Tuning a minibinder against an S-layer homology domain protein

The starting design is a 93-residue helical minibinder that lays its first two helices against an S-layer homology domain-containing protein from Tepidanaerobacter syntrophicus.

Target: MSRGITTGTAEGIFSPQEQLTRSQYLVMLMRAYGIEPDAQPKDNFLDAGSTYYTGYLAAAKRLNITKGIGSNLFAPERPITRQEMFTLLYNTLKELGELPVGTTGTTLESFRDADKVAPWAKEAMEYLAKTGMVRGSDGLLTPESIATRAEMAQVLYNLL

Starting design: MSEEEKKEEKEKKIQKKFAKVFRILIEDELEAGGMSLEEAIEYGKEDYEYFESRTDDPVFLKGLKKAFDQAVEELKEEFEKKKKEKEEGEEEQ

This is the structural model for those sequences.
């Protein structure tokens, strides 16, 4: 019946360490690159809803920034993992022709948890690691960890 | 380049980048949180204070503060412009 509300208290849930959803990340990423939402979406994810991110989801689908999670679903309210964050980043940069060029010599295999990277994220993570956009921490990529607001801010800072 | 020119260039680069970051973070609070601009700016201030606490580099701190002030000013101006456009649209009905 009633639900206990746990909101931004002693553990910093309302802080820069707060988790991000997939829709929050996507919208912020698209805004960083000036990508406008579709005003009248004609082809959208089944779970795109009718809210502030709906037009962004339609635009992201049309521009091949994301294919969702299968079955024409995006899962907009789900917390986003780091590997999902970087896959969306890679796809966005690729579609905009903004992928960095060159290589720093870093490979995905130099990270102790490289085997944790999902097959669908491997291309993105490998490219971004090779070009220096993904540097990891203490020899770890932590691909399955949930991204935070502070991590999103750092990604945007590095990009812009 | 002189040391002073290097510090000024670094500060301006930090300001330019972080102003965009702070705008994006505050806009997320506005839309995802469904809160007032004043409330979203307060959460944005928490983001600012987080990054402020991660360094004691005076050039970075100066750029960071200018970035936050710039983002807040820009959002306030945009919010006031949207309010005036809404009021003008209502008068034309």
């Amino acid at each position: 019946m009633s639900r206990g509300i746990t909101t931004g208290t002693a553990e910093g849930i309302f802080s820069p360490q707060e988790q991000l959803t997939r829709s929050q990340y996507l919208v912020m990423l698209m805004r960083a690159y000036g990508i406008e939402p579709d005003a009248q979406p004609k082809d959208n994810f089944l779970d795109a809803g009718s809210t502030y991110y709906t037009g962004y989801l339609a635009a992201a689908k049309r521009l091949n920034i994301t294919k969702g999670i299968g079955s024409n679903l995006f899962a907009p309210e789900r917390p986003i993992t780091r590997q999902e964050m970087f896959t969306l980043l890679y796809n966005t940069l690729k579609e905009l022709g903004e992928l960095p060029v060159g290589t720093t010599g870093t490979t995905l295999e130099s990270f102790r948890d490289a085997d944790k990277v999902a097959p669908w994220a491997k291309e993105a993570m490998e490219y971004l690691a090779k070009t220096g956009m993904v540097r990891g921490s203490d020899g770890l990529l932590t691909p399955e960890s949930i991204a935070t607001r502070a991590e999103m801010a750092q990604v945007l800072y590095n990009l812009l | 380049m002189s040391e002073e020119e290097k510090k000024e260039e670094k500060e301006k680069k930090i300001q330019k980048k972080f102003a965009k970051v702070f705008r994006i973070l505050i806009e997320d609070e506005l839309e995802a949180g469904g809160m007032s601009l004043e409330e979203a700016i307060e959460y944005g201030k928490e983001d600012y204070e987080y990054f402020e606490s991660r360094t004691d580099d005076p050039v970075f701190l100066k750029g960071l503060k200018k970035a936050f002030d710039q983002a807040v000013e820009e959002l306030k101006e945009e919010f006031e412009k949207k309010k005036k456009e809404k009021e003008e649209g209502e008068e034309e009905q």

The binder's first helix runs from target Tyr157 and Leu160, past Met28, to Arg31 and Tyr52. Its second lies along target Phe14, Pro16 and Ala150, and acidic residues from both helices pair with target Arg149.

All structures and effects here are computed from models of the interface, not measured. Every substitution is in the binder, and each variant is built on and compared with the best design so far, the incumbent.

What happens with Lys17 to Glu and Asp28 to Asn?

Prediction: Affinity is much lower. In the starting design, these first-helix residues meet separate patches: Lys17 rests against target Tyr157 and Leu160, while Asp28 forms a salt bridge with target Arg149 and a hydrogen bond with target Gln24. The variant has no reliable modelled placement, so its contacts cannot assign blame.

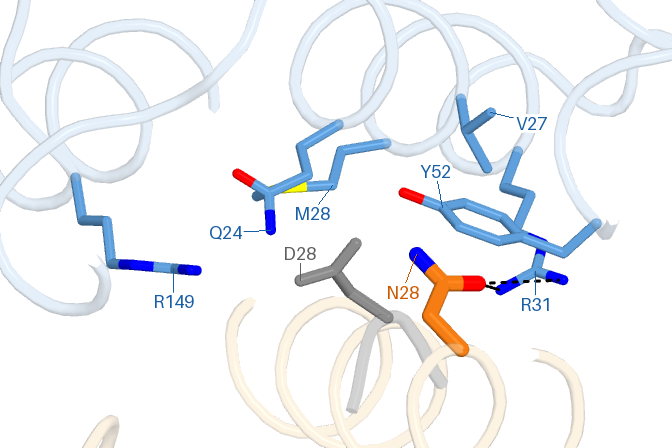
Asp28 to Asn near target Gln24, Met28 and Arg149, with the old side chain gray, the new one orange and target residues blue. Throughout, dashed lines are the polar contacts of just the one model drawn; the description keeps to bonds found in a majority of the models.

How about Glu9 to Ala with Glu46 to Gln?

Prediction: The effect is positive, and this variant becomes the incumbent. Position 9 makes no lasting target contact either way. On the second helix, Glu46 only grazes the target, whereas neutral Gln46 settles against target Ser15 and hydrogen-bonds to its backbone. That bond may help, though the substitutions are not separated.

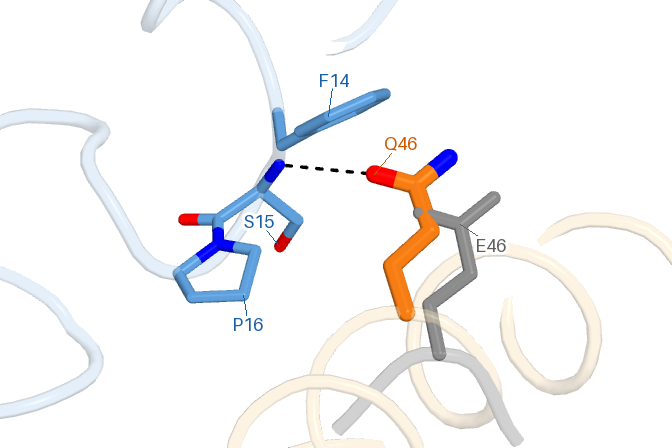
Glu46 to Gln beside target Phe14, Ser15 and Pro16.

What do Glu29 to Ala and Phe60 to Tyr do?

Prediction: They greatly boost binding, and both are carried forward. Glu29 bonds with target Arg149 and Ser15, but also sits near the negative charge of target Glu18. Alanine gives up those bonds and removes the repulsion, while binder Tyr43 gains hydrogen bonds to target Ser15 and Glu18. Relief of crowded charge is a plausible reason, since third-helix position 60 just brushes target Tyr157 with either ring.

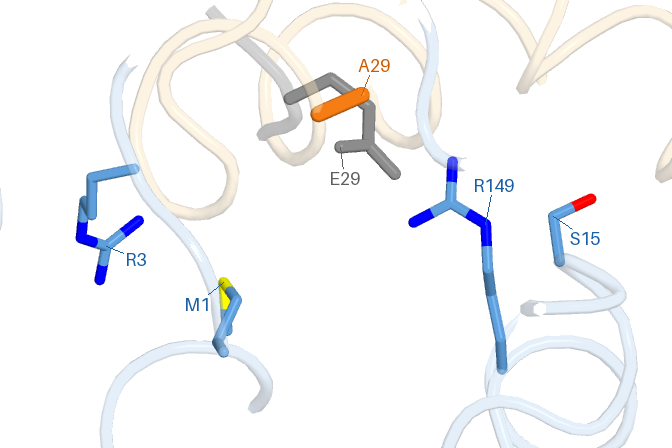
Glu29 to Ala near target Ser15 and Arg149.

Does anything change with Ser36 to Asn and Leu64 to Ile?

Prediction: Affinity is about the same, and the incumbent stays. Neither loop position 36 nor third-helix position 64 engages the target consistently, before or after.

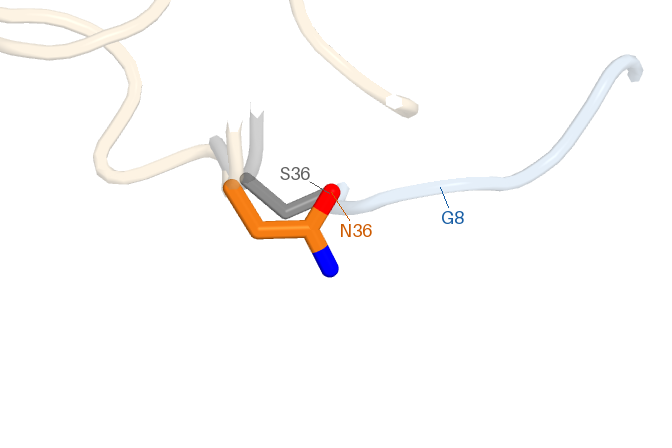
Ser36 to Asn with target Gly8.

What about Glu27 to Asp and Ala32 to Arg?

Prediction: The pair is harmless but brings no gain, so it is dropped. Shorter Asp27 loses the salt bridge to target Arg31. Arg32 keeps alanine's contacts with target Gln24 and Tyr52 and pairs with target Glu18, but approaches the positive target Arg149. Gains and losses may cancel.

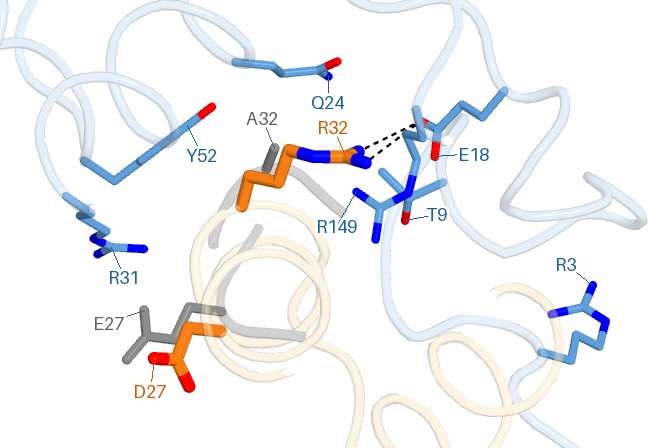
Ala32 to Arg and Glu27 to Asp among target Glu18, Gln24, Arg31, Tyr52 and Arg149.

How do Ala32 to Glu and Gly33 to Lys fare?

Prediction: The effect is neutral, leaving the incumbent in place. Glu32 adds a hydrogen bond to target Tyr52 but lies near the like-charged target Glu77. Lys33 reaches target Glu18 for a salt bridge that glycine cannot make. Extra polar contacts here may be worth little because water competes for them.

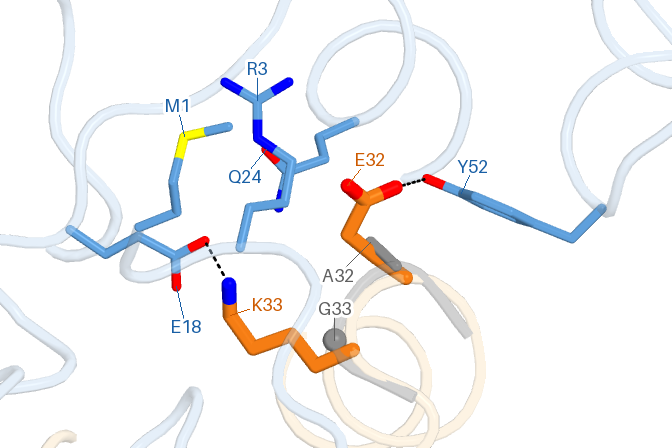
Ala32 to Glu and Gly33 to Lys near target Glu18, Gln24 and Tyr52.

What if Asp28 to Asn comes with Glu39 to Leu?

Prediction: Binding is essentially unchanged, and neither is kept. Asn28 trades the salt bridge with target Arg149 for a hydrogen bond and loses target Gln24, but escapes repulsion from target Glu18. Position 39 stays off the interface. This casts suspicion on Lys17 to Glu in the first variant, although the surrounding sequence has since changed.

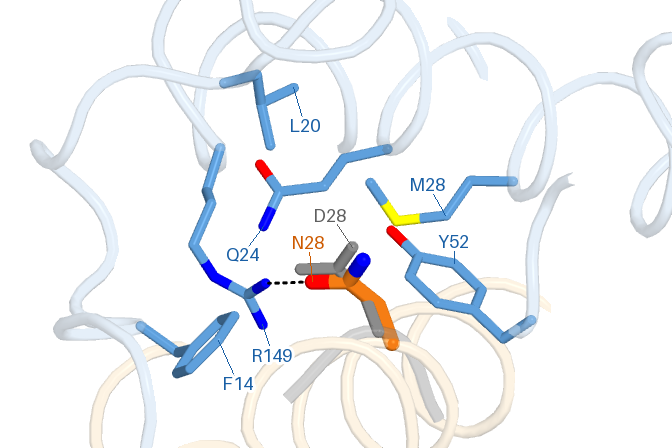
Asp28 to Asn among target Gln24, Met28 and Arg149.

What follows from Lys17 to Glu and Tyr50 to Gln?

Prediction: The variant binds far worse and is set aside. In the incumbent, Lys17 hydrogen-bonds to the backbone of target Tyr157 and lies against that residue and Leu160. Glu17, which cannot donate such a bond, retains only Leu160. Gln50 hardly reaches target Pro16, where the tyrosine covered both Pro16 and Ala150. The binder also shifts position, and either loss could be responsible.

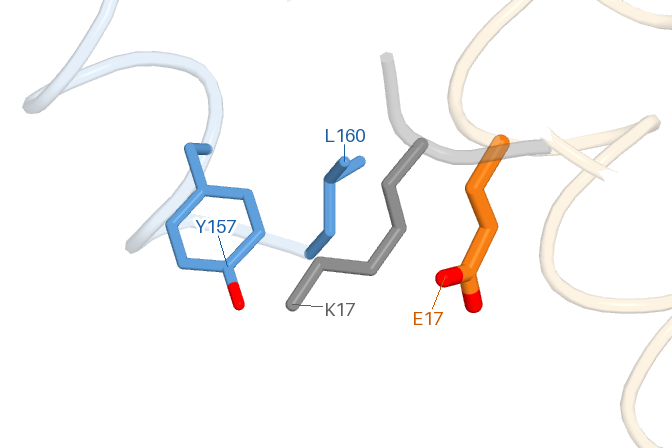
Lys17 to Glu beside target Tyr157 and Leu160.

And Lys13 to Arg with Val21 to Ile?

Prediction: Affinity is higher, giving a new incumbent. Position 13 has no regular partner on the target. Val21, on the first helix, sits among target Ala153, Leu156 and Tyr157, and isoleucine's extra carbon extends the contact to Leu160. Fuller coverage of this hydrophobic patch is the likelier explanation, though it is not tested alone.

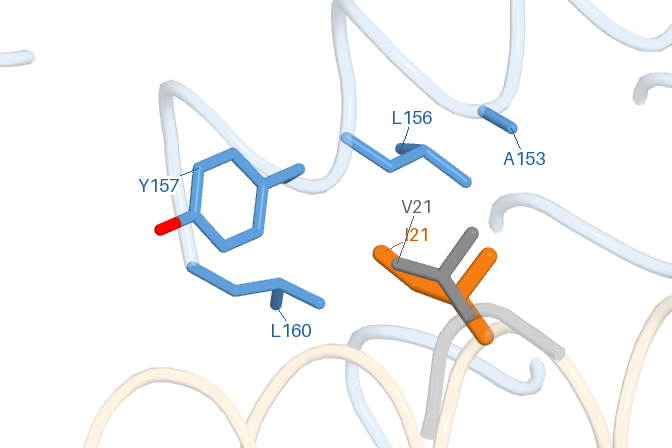
Val21 to Ile among target Ala153, Leu156, Tyr157 and Leu160.

What is the effect of Phe18 to Trp and Gln46 to Glu?

Prediction: Affinity holds roughly level, so the incumbent stands. The larger Trp18 keeps target Tyr157 and adds Ala153. Glu46 loses glutamine's contacts with target Thr7 and Phe14, but still hydrogen-bonds to Ser15 and now meets Pro16. Either the substitutions offset each other or glutamine matters little in this setting.

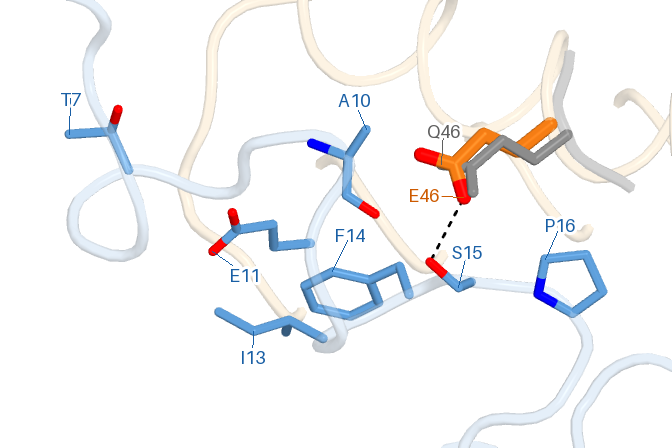
Gln46 to Glu near target Thr7, Phe14, Ser15 and Pro16.

How does the design respond to Phe18 to Asn and Tyr60 to Asn?

Prediction: The effect is negative, and both are discarded. In the incumbent, both rings lean on target Tyr157. Asn18 makes only glancing contact and Asn60 none that lasts. Small polar side chains probably cover this aromatic surface poorly, and the binder's own core may suffer too.

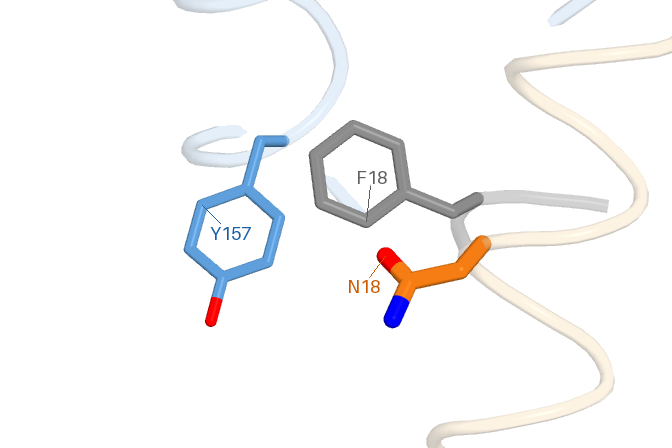
Phe18 to Asn beside target Tyr157.

Where do Glu31 to Asp and Asp47 to Glu lead?

Prediction: They diminish binding, and the incumbent remains. Asp31 preserves the salt bridge with target Arg31 and the contact with Tyr52. On the second helix, Asp47 bonds to target Ser15 and Arg149, but Glu47 loses both and lies against Pro16. The charge is identical, so the extra length at 47 is the likelier problem.

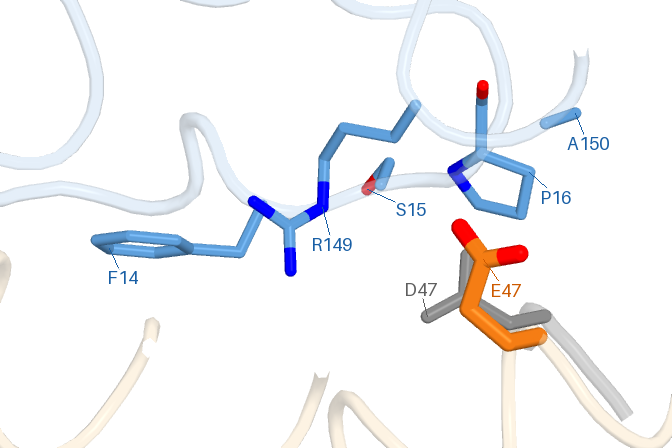
Asp47 to Glu near target Ser15, Pro16 and Arg149.

What comes of Glu27 to Gln and Glu39 to Leu?

Prediction: There is no appreciable change in affinity, and the pair is not adopted. Uncharged Gln27 gives up the salt bridge to target Arg31, while position 39 again stays clear of the target. As with Asp27, that bridge looks dispensable.

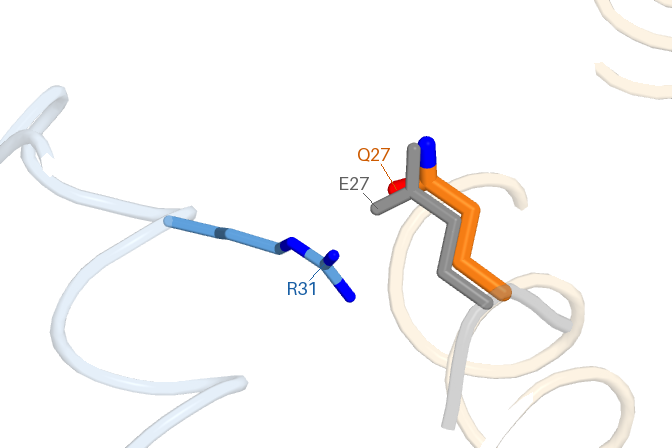
Glu27 to Gln beside target Arg31.

How about Glu27 to Ile with Tyr50 to Ser?

Prediction: The combination is very harmful and is left behind. Ile27 touches target Arg31 without a salt bridge. Little Ser50 still meets target Pro16 but no longer reaches Ala150. Since other variants tolerate losing that bridge, the missing ring is the stronger suspect, though isoleucine could carry its own cost.

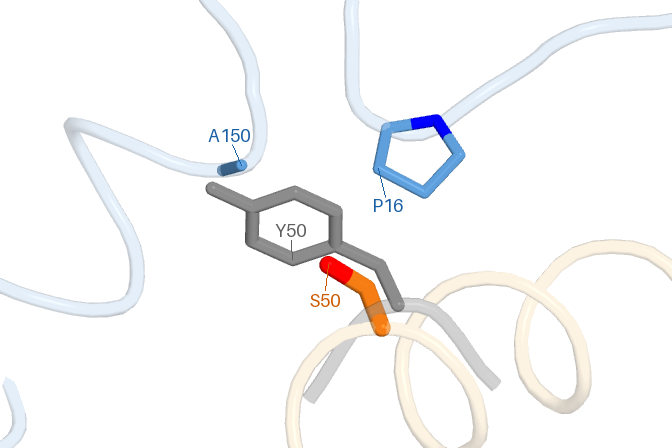
Tyr50 to Ser near target Pro16 and Ala150.

What happens with Lys17 to Met and Ala32 to Met?

Prediction: Affinity falls sharply, so the incumbent is retained. Met17 keeps target Leu160 but loses Tyr157, including the backbone hydrogen bond. Met32 keeps target Gln24 but loses Tyr52. Position 32 has accepted other large residues, which suggests that lysine's amino group at 17 matters and a greasy chain cannot replace it.

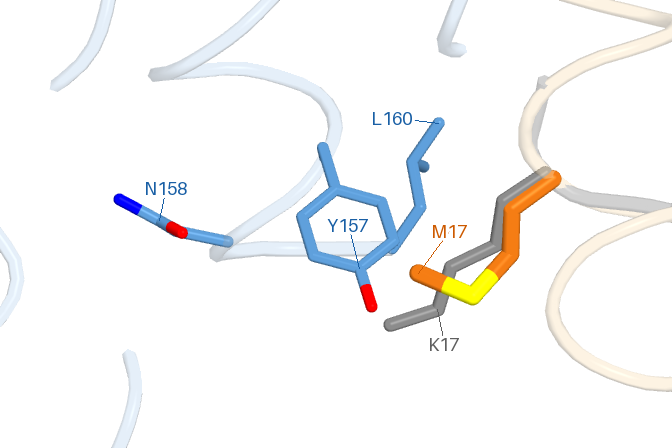
Lys17 to Met near target Tyr157, Asn158 and Leu160.

The best design overall carries Glu9 to Ala, Lys13 to Arg, Val21 to Ile, Glu29 to Ala, Glu46 to Gln and Phe60 to Tyr. It has a confidently modelled interface and is predicted to bind far better than the starting design.

Final design: MSEEEKKEAKEKRIQKKFAKIFRILIEDALEAGGMSLEEAIEYGKQDYEYFESRTDDPVYLKGLKKAFDQAVEELKEEFEKKKKEKEEGEEEQ

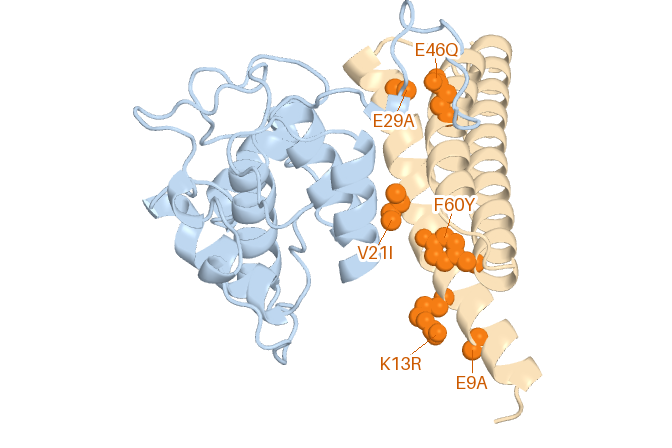
The final complex, with the target pale blue, the binder pale orange and side chains that differ from the start as orange spheres.

Because substitutions come in pairs, preferences at single positions remain inferences. Around target Tyr157 and Leu160, the predictions favor a binder with lysine at 17, hydrophobic isoleucine at 21 and aromatic rings at 18 and 60. Over target Pro16 and Ala150, they favor the broad ring of binder Tyr50. Near target Ser15, Glu18 and Arg149, they favor a short aspartate at 47, a small uncharged residue at 29 and hydrogen-bonding side chains at 43 and 46.

Binder positions 27, 28 and 32 tolerate some change, and added salt bridges from 32 or 33 bring no predicted gain. The models argue against replacing binder Lys17, trading the interface rings for smaller polar residues, lengthening binder Asp47 or putting an acid at 29 beside target Glu18.